The target is a DUF6980 family protein from Nocardia cyriacigeorgica, with the sequence: MSKLPHGCEDMSVAVTSEDFPIEYDKQFREYGLRILDGGSSILTISFCPFCGAPLPESKRDAWFDALDALGLEPGDPDIPDDMLTDAWWAGEESGPA

The starting binder is an antibody Fv, with heavy and light variable domains: VH: EVQLVESGGGLVQPGGSLRLSCATSGFTFSILGMSWVRQPPGKALEWLGFIRDEDDGGTTEYSASVKGRFSISRDNSQSILYLQMNTLRAEDSATYYCARSLFKDDVLDYWGQGTSVTVSS VL: DIVMTQSPSSLAVSAGEKVTMSCKSSQSLLNSDNVRNDTAWYQQKPGQSPKLLIYWGTRRLSGVPDRFTGSGSGTDFTLTINGVQAEDLAVYYCKQQSGPSTFGGGTKLELK

Predicted structure:
Amino acid sequence: MSKLPHGCEDMSVAVTSEDFPIEYDKQFREYGLRILDGGSSILTISFCPFCGAPLPESKRDAWFDALDALGLEPGDPDIPDDMLTDAWWAGEESGPA
Amino acid sequence: EVQLVESGGGLVQPGGSLRLSCATSGFTFSILGMSWVRQPPGKALEWLGFIRDEDDGGTTEYSASVKGRFSISRDNSQSILYLQMNTLRAEDSATYYCARSLFKDDVLDYWGQGTSVTVSS
Amino acid sequence: DIVMTQSPSSLAVSAGEKVTMSCKSSQSLLNSDNVRNDTAWYQQKPGQSPKLLIYWGTRRLSGVPDRFTGSGSGTDFTLTINGVQAEDLAVYYCKQQSGPSTFGGGTKLELK
């Protein structure tokens, strides 16, 4: 189980609770609010609603850059499993937010 | 290679029940969301619902047309997705597809070949 | 539910021609990041299951030929095939995932 990149205790509880519509996407290191309309939409947030601190920067652009460096595109069956989890970036440790 | 194989389709009487299975391989099943989509003969595709990945609690959402009658579940240890269909009606006759979400946003990159369901007296 | 309206319902073209088809949504599909659009294009050849071609409005999936181009933003989206080939004969569907997913009615592409 990977560590959460933001150390706020209230946020850590919220992202693991089914009662809160706050989600953490470990592949891209993104926090968001679930839109409760029966769909899958997420409103990405930049600040913690509990402590007010800026959240860590998204890894989404870096993920696509990493695929480009490997010569792969999303949906390619050759994409390493590590890139489908937080393993591809977690070795950097949480950087400055 | 990613594979999705639906099974369990067939002929069923109105008011009956049927459980479809989608056996998956070639990827880590538990970390991705999955959807069910159907297509009546000669008609457009219709999204039925999805189930989120394990990290998001495996929660489900359904289209209004099937909510309360259909139930999506997953067995992450066996990499199988299920669709339980209850109180079947003639308008539920269709080819049923399972599909994998590319990310968390219900973009469906791999689809099975489908299994046929016919609801008829 | 968000309504996806595709046009035309069908069209016939000669091989090598440029094809454009439209998808309009009843509300904006621009993601909260102001970059991605929550829509995708799918191709379904006769007797086959659908295949993803374009996601987030404009991105091609791995293995999709560059003659396929997705464009548009907000409520108006276009799929373009620049130089249609025989294997492109299919029904094309757009789908939104901004709310509970909905498909358009499809555009059937035929050869003359």
């Amino acid at each position: 189980m990977s560590k959460l990149p933001h150390g706020c205790e209230d946020m850590s509880v919220a992202v693991t609770s089914e009662d809160f519509p706050i989600e953490y996407d470990k592949q891209f290191r993104e926090y968001g609010l679930r839109i409760l309309d029966g769909g899958s939409s997420i409103l990405t947030i930049s600040f913690c609603p509990f402590c007010g601190a800026p959240l860590p920067e998204s890894k989404r652009d870096a993920w696509f850059d990493a695929l480009d460096a490997l010569g792969l595109e999303p949906g390619d069956p050759d994409i390493p499993d590590d890139m489908l989890t937080d393993a591809w970036w977690a070795g950097e440790e949480s950087g400055p937010a | 290679e990613v594979q999705l194989v639906e099974s369990g389709g067939g002929l069923v009487q109105p008011g009956g029940s049927l459980r479809l299975s989608c056996a998956t391989s070639g990827f880590t099943f538990s970390i991705l969301g999955m959807s069910w989509v159907r297509q009546p003969p000669g008609k457009a595709l219709e999204w039925l619902g999805f189930i989120r990945d394990e990290d998001d609690g495996g929660t489900t959402e359904y289209s209004a047309s099937v909510k309360g009658r259909f139930s999506i579940s997953r067995d992450n240890s066996q990499s199988i997705l299920y669709l339980q269909m209850n109180t079947l009606r003639a308008e539920d006759s269709a080819t049923y597809y399972c599909a994998r979400s590319l990310f968390k946003d219900d973009v469906l990159d791999y689809w099975g070949q489908g299994t046929s369901v016919t609801v008829s007296s | 539910d968000i309504v996806m309206t595709q046009s035309p319902s069908s069209l016939a073209v000669s091989a090598g021609e440029k094809v454009t088809m439209s998808c309009k949504s009843s509300q904006s599909l621009l993601n909260s990041d102001n970059v991605r659009n929550d829509t995708a294009w799918y191709q379904q050849k006769p007797g086959q299951s659908p295949k993803l071609l374009i996601y987030w409005g404009t991105r091609r999936l791995s293995g999709v030929p560059d003659r396929f181009t997705g464009s548009g933003s907000g409520t108006d989206f276009t799929l373009t095939i620049n130089g249609v080939q025989a294997e492109d004969l299919a029904v094309y569907y757009c789908k939104q995932q901004s709310g509970p997913s909905t498909f358009g009615g499809g555009t059937k592409l035929e050869l003359k």

Numbering is sequential along each chain; binder residues are labelled heavy or light. The site includes the target's helical Trp63 and Phe64, the loop from Asp37 to Thr44, the loop around Pro74, and a charged stretch around Glu23, Asp25 and Lys26. All structures and binding effects described here are computed, not measured.

The first mutant, heavy Phe50His + heavy Asp56Asn + light Trp56Val, is predicted to hurt binding severely. Originally, heavy Phe50 rests on target Gly39 and Ser40, light Trp56 lies against target Phe64, and heavy Asp56 sits near the like-charged target Glu23. The mutant has no reliable pose. Lost aromatic packing may outweigh any relief of repulsion, but the swaps cannot be separated.

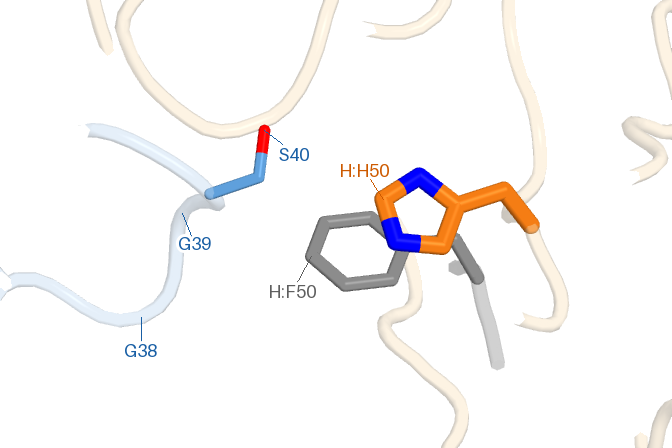
Heavy Phe50His beside target Gly38, Gly39 and Ser40, with the old side chain gray, the new one orange and target residues blue. The close-ups each come from a single predicted structure, whose polar contacts are dashed; the text follows the consensus of the predictions, so the two can differ.

Following heavy Phe103Leu + Lys104Tyr, the binder is expected to bind far less tightly. In CDR-H3, heavy Phe103 contacts target Phe28 and Trp63, while heavy Lys104 lies against target Asp25. The mutant cannot be placed with confidence. Either the missing ring or the missing positive charge could contribute.

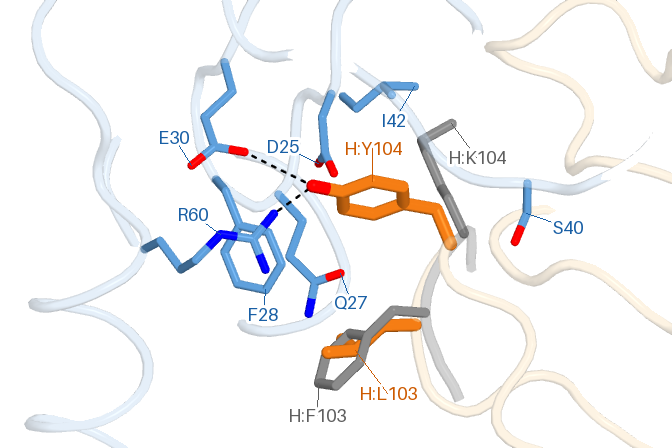
Heavy Phe103Leu + Lys104Tyr with target Asp25, Gln27, Phe28 and Glu30.

For the heavy Phe103His mutant, the modelled interface binds worse. Histidine keeps the contact with target Phe28 and hydrogen bonds to target Asp25 and Gln27, but loses target Trp63. Elsewhere, light Arg59 gains a salt bridge to target Glu73. The new polar contacts apparently do not repay the loss of a hydrophobic ring in this aromatic patch.

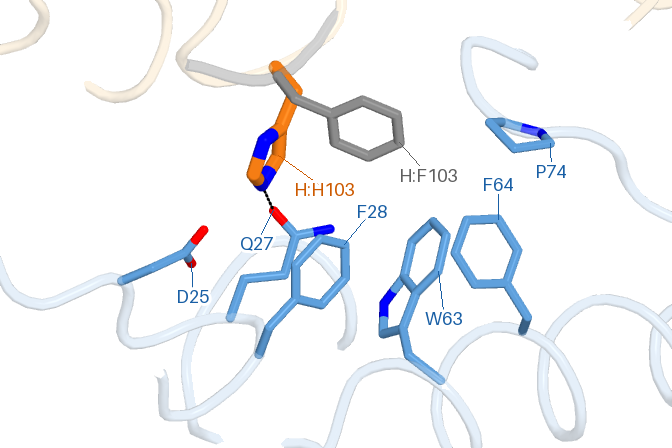
Heavy Phe103His with target Asp25, Gln27, Phe28 and Trp63.

The heavy Arg52Lys mutant is predicted to bind much worse. This CDR-H2 arginine lies against target Arg34, despite their shared charge, and hydrogen bonds to the backbone of target Gly39. With lysine, no dependable pose emerges. Because the charge is conserved, the loss suggests a role for the reach and flat, hydrogen-bonding guanidinium group of arginine.

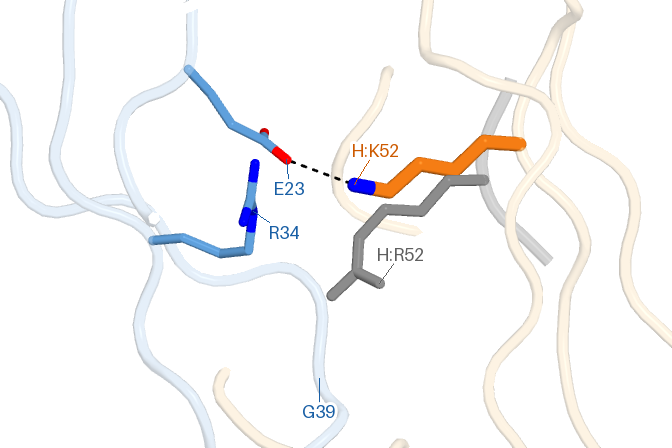
Heavy Arg52Lys with target Glu23, Arg34 and Gly39.

The binder bearing heavy Ser101Glu is computed to engage the target more tightly than the starting design. Neither serine nor glutamate at this CDR-H3 position touches the target consistently, so the contacts do not explain the gain. An effect on loop shape is possible. The swap is carried forward in the best design so far.

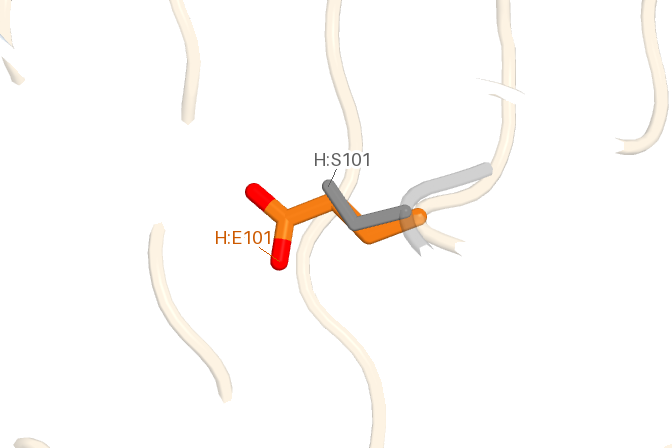
Heavy Ser101Glu, with no target residue close enough to be drawn.

The predictions mark heavy Asp55Glu + heavy Tyr110Arg + light Ser32Asp as a large setback for binding. Beforehand, heavy Asp55 forms a salt bridge with target Lys26, heavy Tyr110 grazes target Gly75 and Pro77, and light Ser32 rests on target Leu43. The mutant's placement is unresolved. A longer acid could disturb the bridge, and a charge beside leucine could be costly, but neither is tested alone.

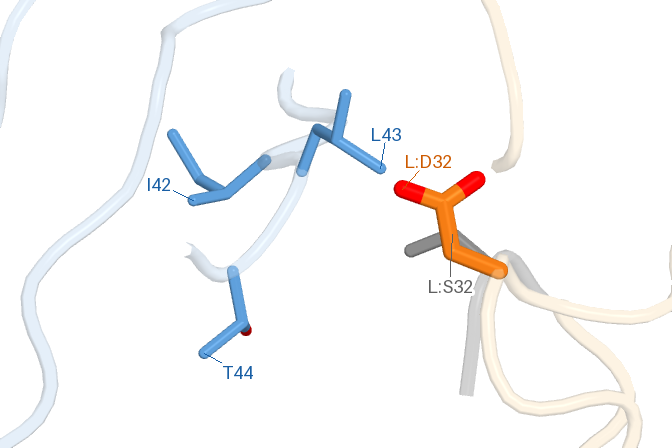
Light Ser32Asp, overlaid on the earlier pose, with target Ile42, Leu43 and Thr44.

Heavy Thr28Asn + Phe50Asp + Arg52Asp is predicted to harm binding greatly. In the best design so far, heavy Thr28 hydrogen bonds to target Asp81, and heavy Arg52 adds a salt bridge with target Glu23 to its earlier contacts. The mutant yields no trustworthy pose. Reversing the charge near target Glu23 and removing the ring over target Gly39 and Ser40 are both plausible causes.

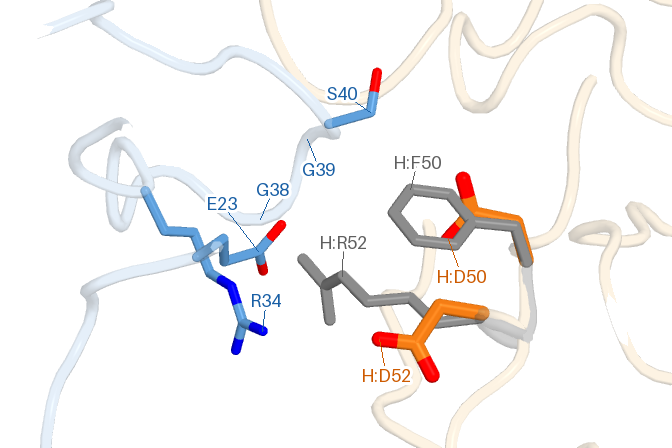
Heavy Phe50Asp + Arg52Asp, overlaid on the earlier pose, with target Glu23, Arg34, Gly39 and Ser40.

Following light Ser98Tyr, the binder is expected to bind about as tightly as the best design so far. Both residues hydrogen bond to target Ser41 through their own backbone, which probably explains why this CDR-L3 position tolerates a much larger side chain. The swap is not retained.

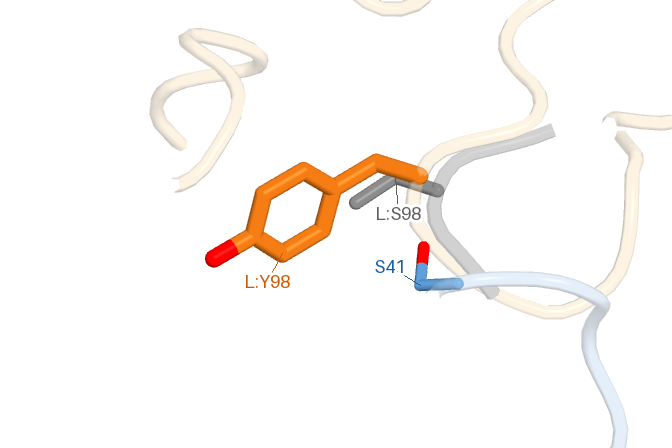
Light Ser98Tyr with target Ser41.

For heavy Phe50Asn + Asp56Glu + Tyr110Glu, the modelled interface binds far worse. The swaps remove the ring covering target Gly39 and Ser40, keep a negative charge near target Glu23, and put an acid where tyrosine brushed target Gly75 and Pro77. No reliable pose results. Polar replacements for heavy Phe50 have now repeatedly accompanied large losses, though always alongside other swaps.

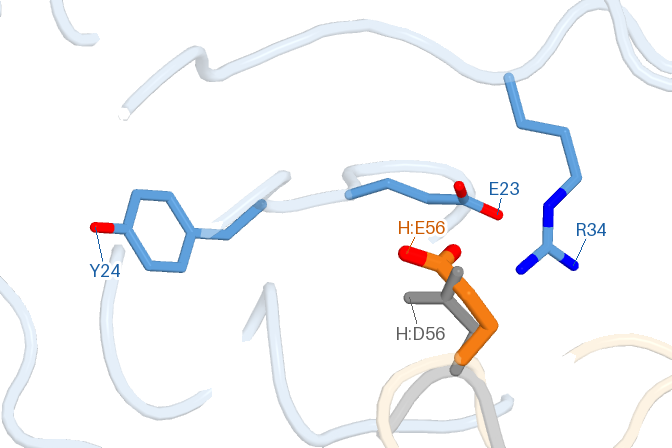
Heavy Asp56Glu, overlaid on the earlier pose, with target Glu23, Tyr24 and Arg34.

The light Arg59Lys + Leu61Ser + Gly99Tyr mutant is predicted to bind much worse. Light Arg59 packs against target Phe64, light Leu61 skims target Pro74 and Gly75, and light Gly99 just reaches target Asp37 and Gly39. The mutant cannot be confidently positioned. Lysine may cover the aromatic ring less well, or tyrosine may crowd the space that glycine left open.

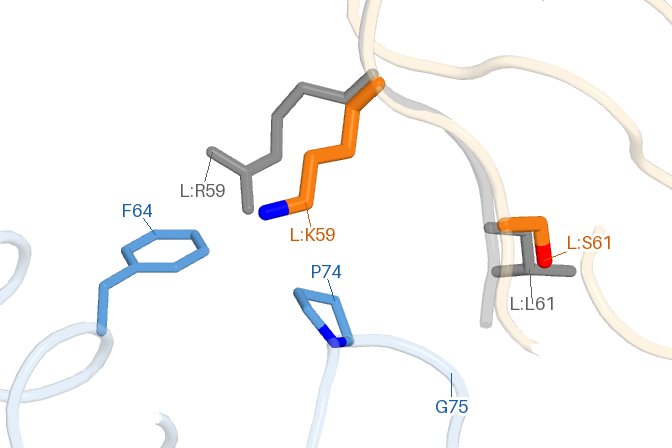
Light Arg59Lys + Leu61Ser, overlaid on the earlier pose, with target Phe64, Pro74 and Gly75.

The binder bearing light Asp33Gly is computed to engage the target less tightly than the best design so far. The aspartate has no persistent target contact, and glycine only brushes target Leu43 and Thr44. The contacts leave the loss unexplained, although glycine might make CDR-L1 more flexible.

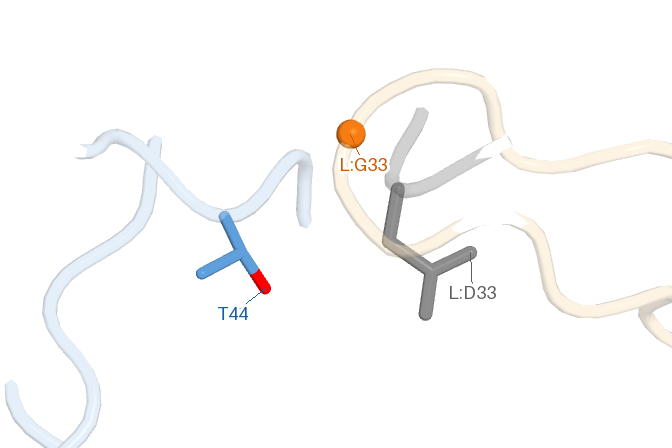
Light Asp33Gly with target Thr44, the old binder overlaid on the new pose.

The predictions rate light Asp38Phe + Ser98Tyr as roughly neutral for binding. Light Asp38 hardly reaches target Ser41, whereas phenylalanine packs against it and target Leu43. Light Tyr98 contacts target Ile35 and Leu43 but loses the backbone hydrogen bond to target Ser41. Light Asn31 and Ser32 gain hydrogen bonds to target Thr44, while heavy Arg52 loses its packing against target Arg34. Gains and losses may cancel, and neither swap is adopted here.

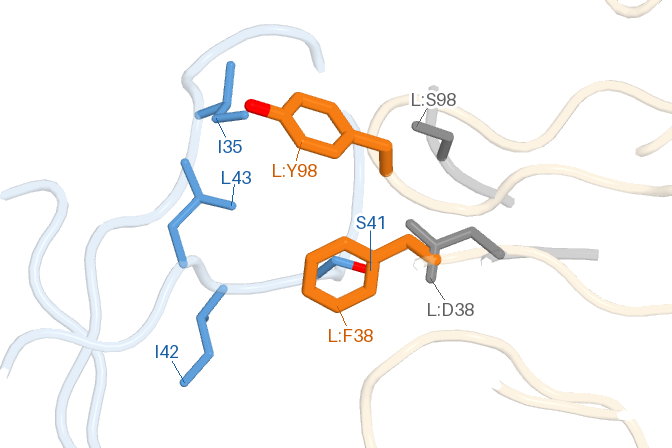
Light Asp38Phe + Ser98Tyr with target Ile35, Ser41, Ile42 and Leu43.

Heavy Lys104Arg is predicted neither to help nor to hurt binding appreciably. In the best design so far, lysine only skirts target Tyr24, Asp25 and Ser40. Arginine keeps the charge and hydrogen bonds to target Gln27, but that bond appears insufficient by itself, and the design stays unchanged.

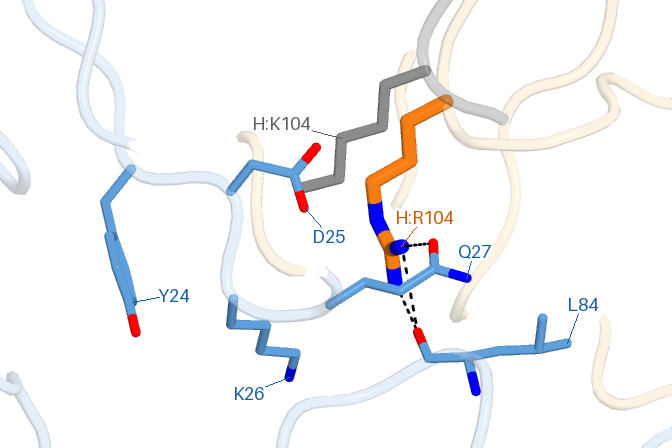
Heavy Lys104Arg with target Tyr24, Asp25, Lys26 and Gln27.

Following heavy Asp56Phe + heavy Lys104Tyr + light Trp56Asp, the binder is expected to bind less tightly. Heavy Phe56 replaces repulsion from target Glu23 with packing, and heavy Tyr104 hydrogen bonds to the backbone of target Leu84. Light Asp56, however, loses the tryptophan's contact with target Phe64 and finds no steady replacement. That lost aromatic packing is a plausible cause, though it is not isolated.

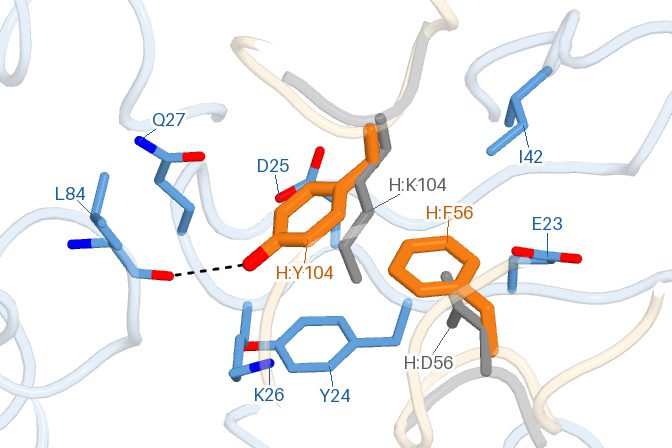
Heavy Asp56Phe + Lys104Tyr with target Glu23, Asp25, Lys26 and Leu84.

For light Asn31Asp + Pro100Ala, the modelled interface binds far worse. Light Asn31 has no stable target contact in this background, while light Pro100 lies against target Asp37, Gly38 and Gly39. The mutant's pose is uncertain, so the contacts cannot show whether the added charge, the loss of proline or their combination is responsible.

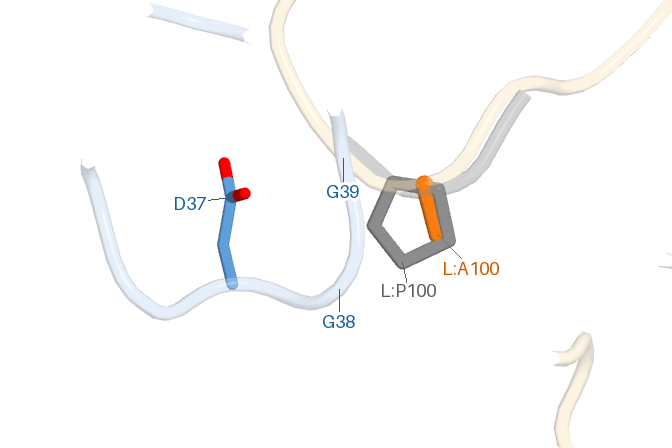
Light Pro100Ala with target Asp37, Gly38 and Gly39.

The heavy Lys104Arg + light Asp38Phe + light Pro100Ala mutant is predicted to bind much better. Heavy Arg104 hydrogen bonds to target Gln27 and the backbone of target Leu84, and lies against the like-charged target Lys26. Light Phe38 packs against target Ser41. Light Ala100 still touches target Asp37 and Gly38, and its backbone NH, which proline lacks, can account for a new hydrogen bond to that aspartate.

Elsewhere, heavy Ile31 gains contact with target Asp81, heavy Leu32 with target Leu84, and heavy Asp53 forms a salt bridge with target Lys26. Heavy Asp56 escapes target Glu23, while heavy Arg52 gives up its packing on target Arg34 and its bond to target Gly39. Each swap appeared earlier in a neutral or losing mutant, suggesting that the gain depends on the combination. All three enter the best design so far.

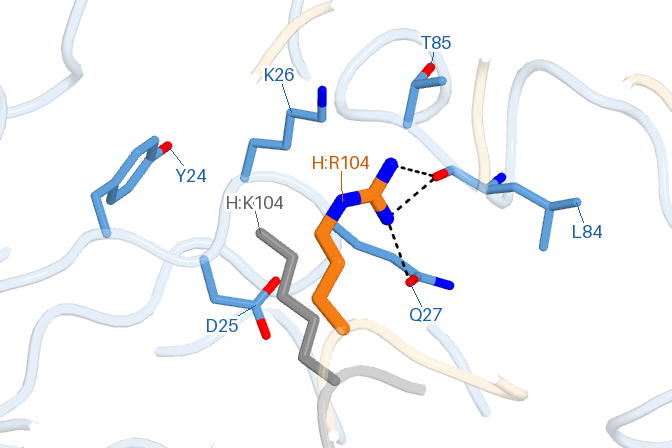
Heavy Lys104Arg with target Lys26, Gln27, Leu84 and Thr85.

The binder bearing heavy Ile31Glu + Arg104Ile + Asp106Tyr is computed to engage the target far less tightly than the best design so far. Heavy Ile31 rests on target Asp81, Leu84 and Thr85, where glutamate would bring acids together. Isoleucine cannot reproduce the side-chain hydrogen bonds of heavy Arg104, and tyrosine could disturb the backbone bond from heavy Asp106 to target Ser40. Without a credible pose, these remain possibilities.

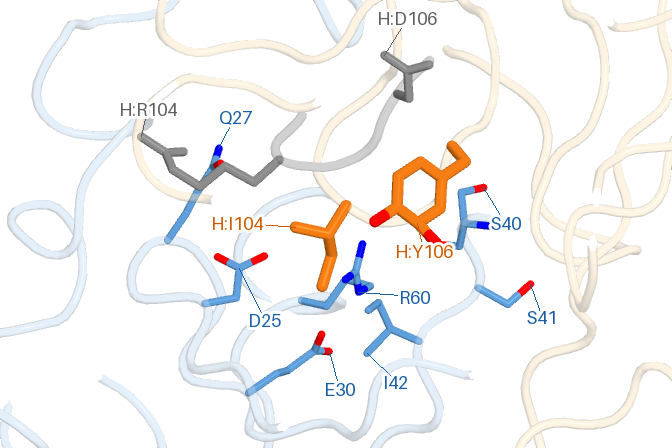
Heavy Arg104Ile + Asp106Tyr, overlooking target Asp25, Gln27, Ser40 and Ser41.

The predictions mark light Asn31Asp + Leu61Phe as a gain for binding. In this background, light Asn31 already hydrogen bonds to the side chain and backbone of target Thr44. Aspartate keeps those bonds, packs against the threonine and adds a salt bridge to target Arg60. Light Phe61 rests on target Gly75, whereas leucine only grazed target Pro74, and heavy Arg100 gains a hydrogen bond to the target Gly75 backbone. Both swaps are kept, with the credit unresolved. Light Asn31Asp earlier accompanied a large loss, so its value may depend on its surroundings.

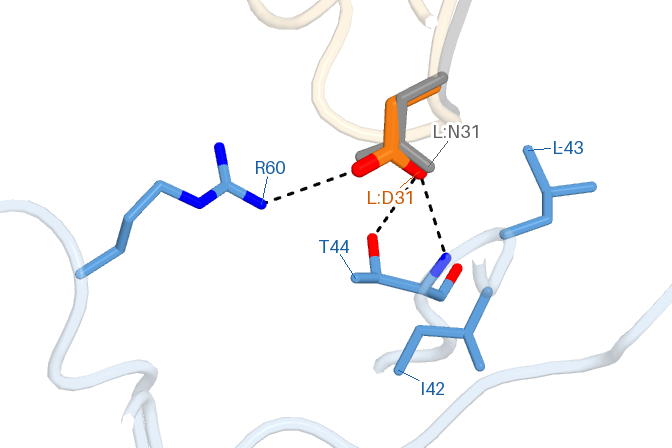
Light Asn31Asp with target Ile42, Leu43, Thr44 and Arg60.

This mutant is the best design overall, carrying heavy Ser101Glu + Lys104Arg and light Asn31Asp + Asp38Phe + Leu61Phe + Pro100Ala. It is predicted to bind far better than the start, with a confidently modelled interface.

Its sequence is: VH: EVQLVESGGGLVQPGGSLRLSCATSGFTFSILGMSWVRQPPGKALEWLGFIRDEDDGGTTEYSASVKGRFSISRDNSQSILYLQMNTLRAEDSATYYCARELFRDDVLDYWGQGTSVTVSS VL: DIVMTQSPSSLAVSAGEKVTMSCKSSQSLLDSDNVRNFTAWYQQKPGQSPKLLIYWGTRRFSGVPDRFTGSGSGTDFTLTINGVQAEDLAVYYCKQQSGASTFGGGTKLELK

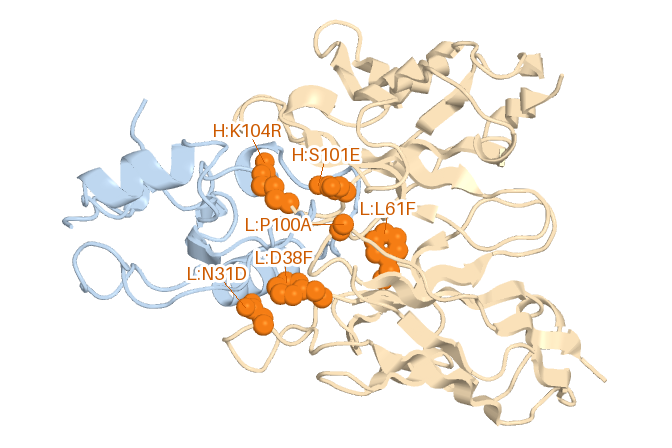
The final complex, with the target pale blue, the binder pale orange and side chains that differ from the start as orange spheres.

The predictions favor aromatic packing against target Phe28, Trp63 and Phe64, supplied by heavy Phe103 and light Trp56, with heavy Phe50 covering target Gly39 and Ser40. Single swaps support phenylalanine at heavy 103 and arginine at heavy 52, which pairs with target Glu23. They also favor glutamate at heavy 101, for reasons the contacts do not reveal.

Around this core, the favored design offers acids to the target's basic residues: heavy Asp53, Asp55 and Asp56 to Lys26, and light Asp31 and Asp33 to Arg60. Heavy Ile31 and Leu32 provide hydrophobic cover for target Leu84. Heavy Arg104, light Phe38 and light Ala100 are favored as a set, combining hydrogen bonds with packing, and light Phe61 is favored alongside light Asp31.

The predictions argue against histidine at heavy 103, lysine at heavy 52 and glycine at light 33. On evidence from combined swaps only, they also discourage polar residues at heavy 50 and the loss of tryptophan at light 56. Extra hydrogen bonds alone do not ensure better predicted binding, and a swap's effect can depend on the swaps that accompany it.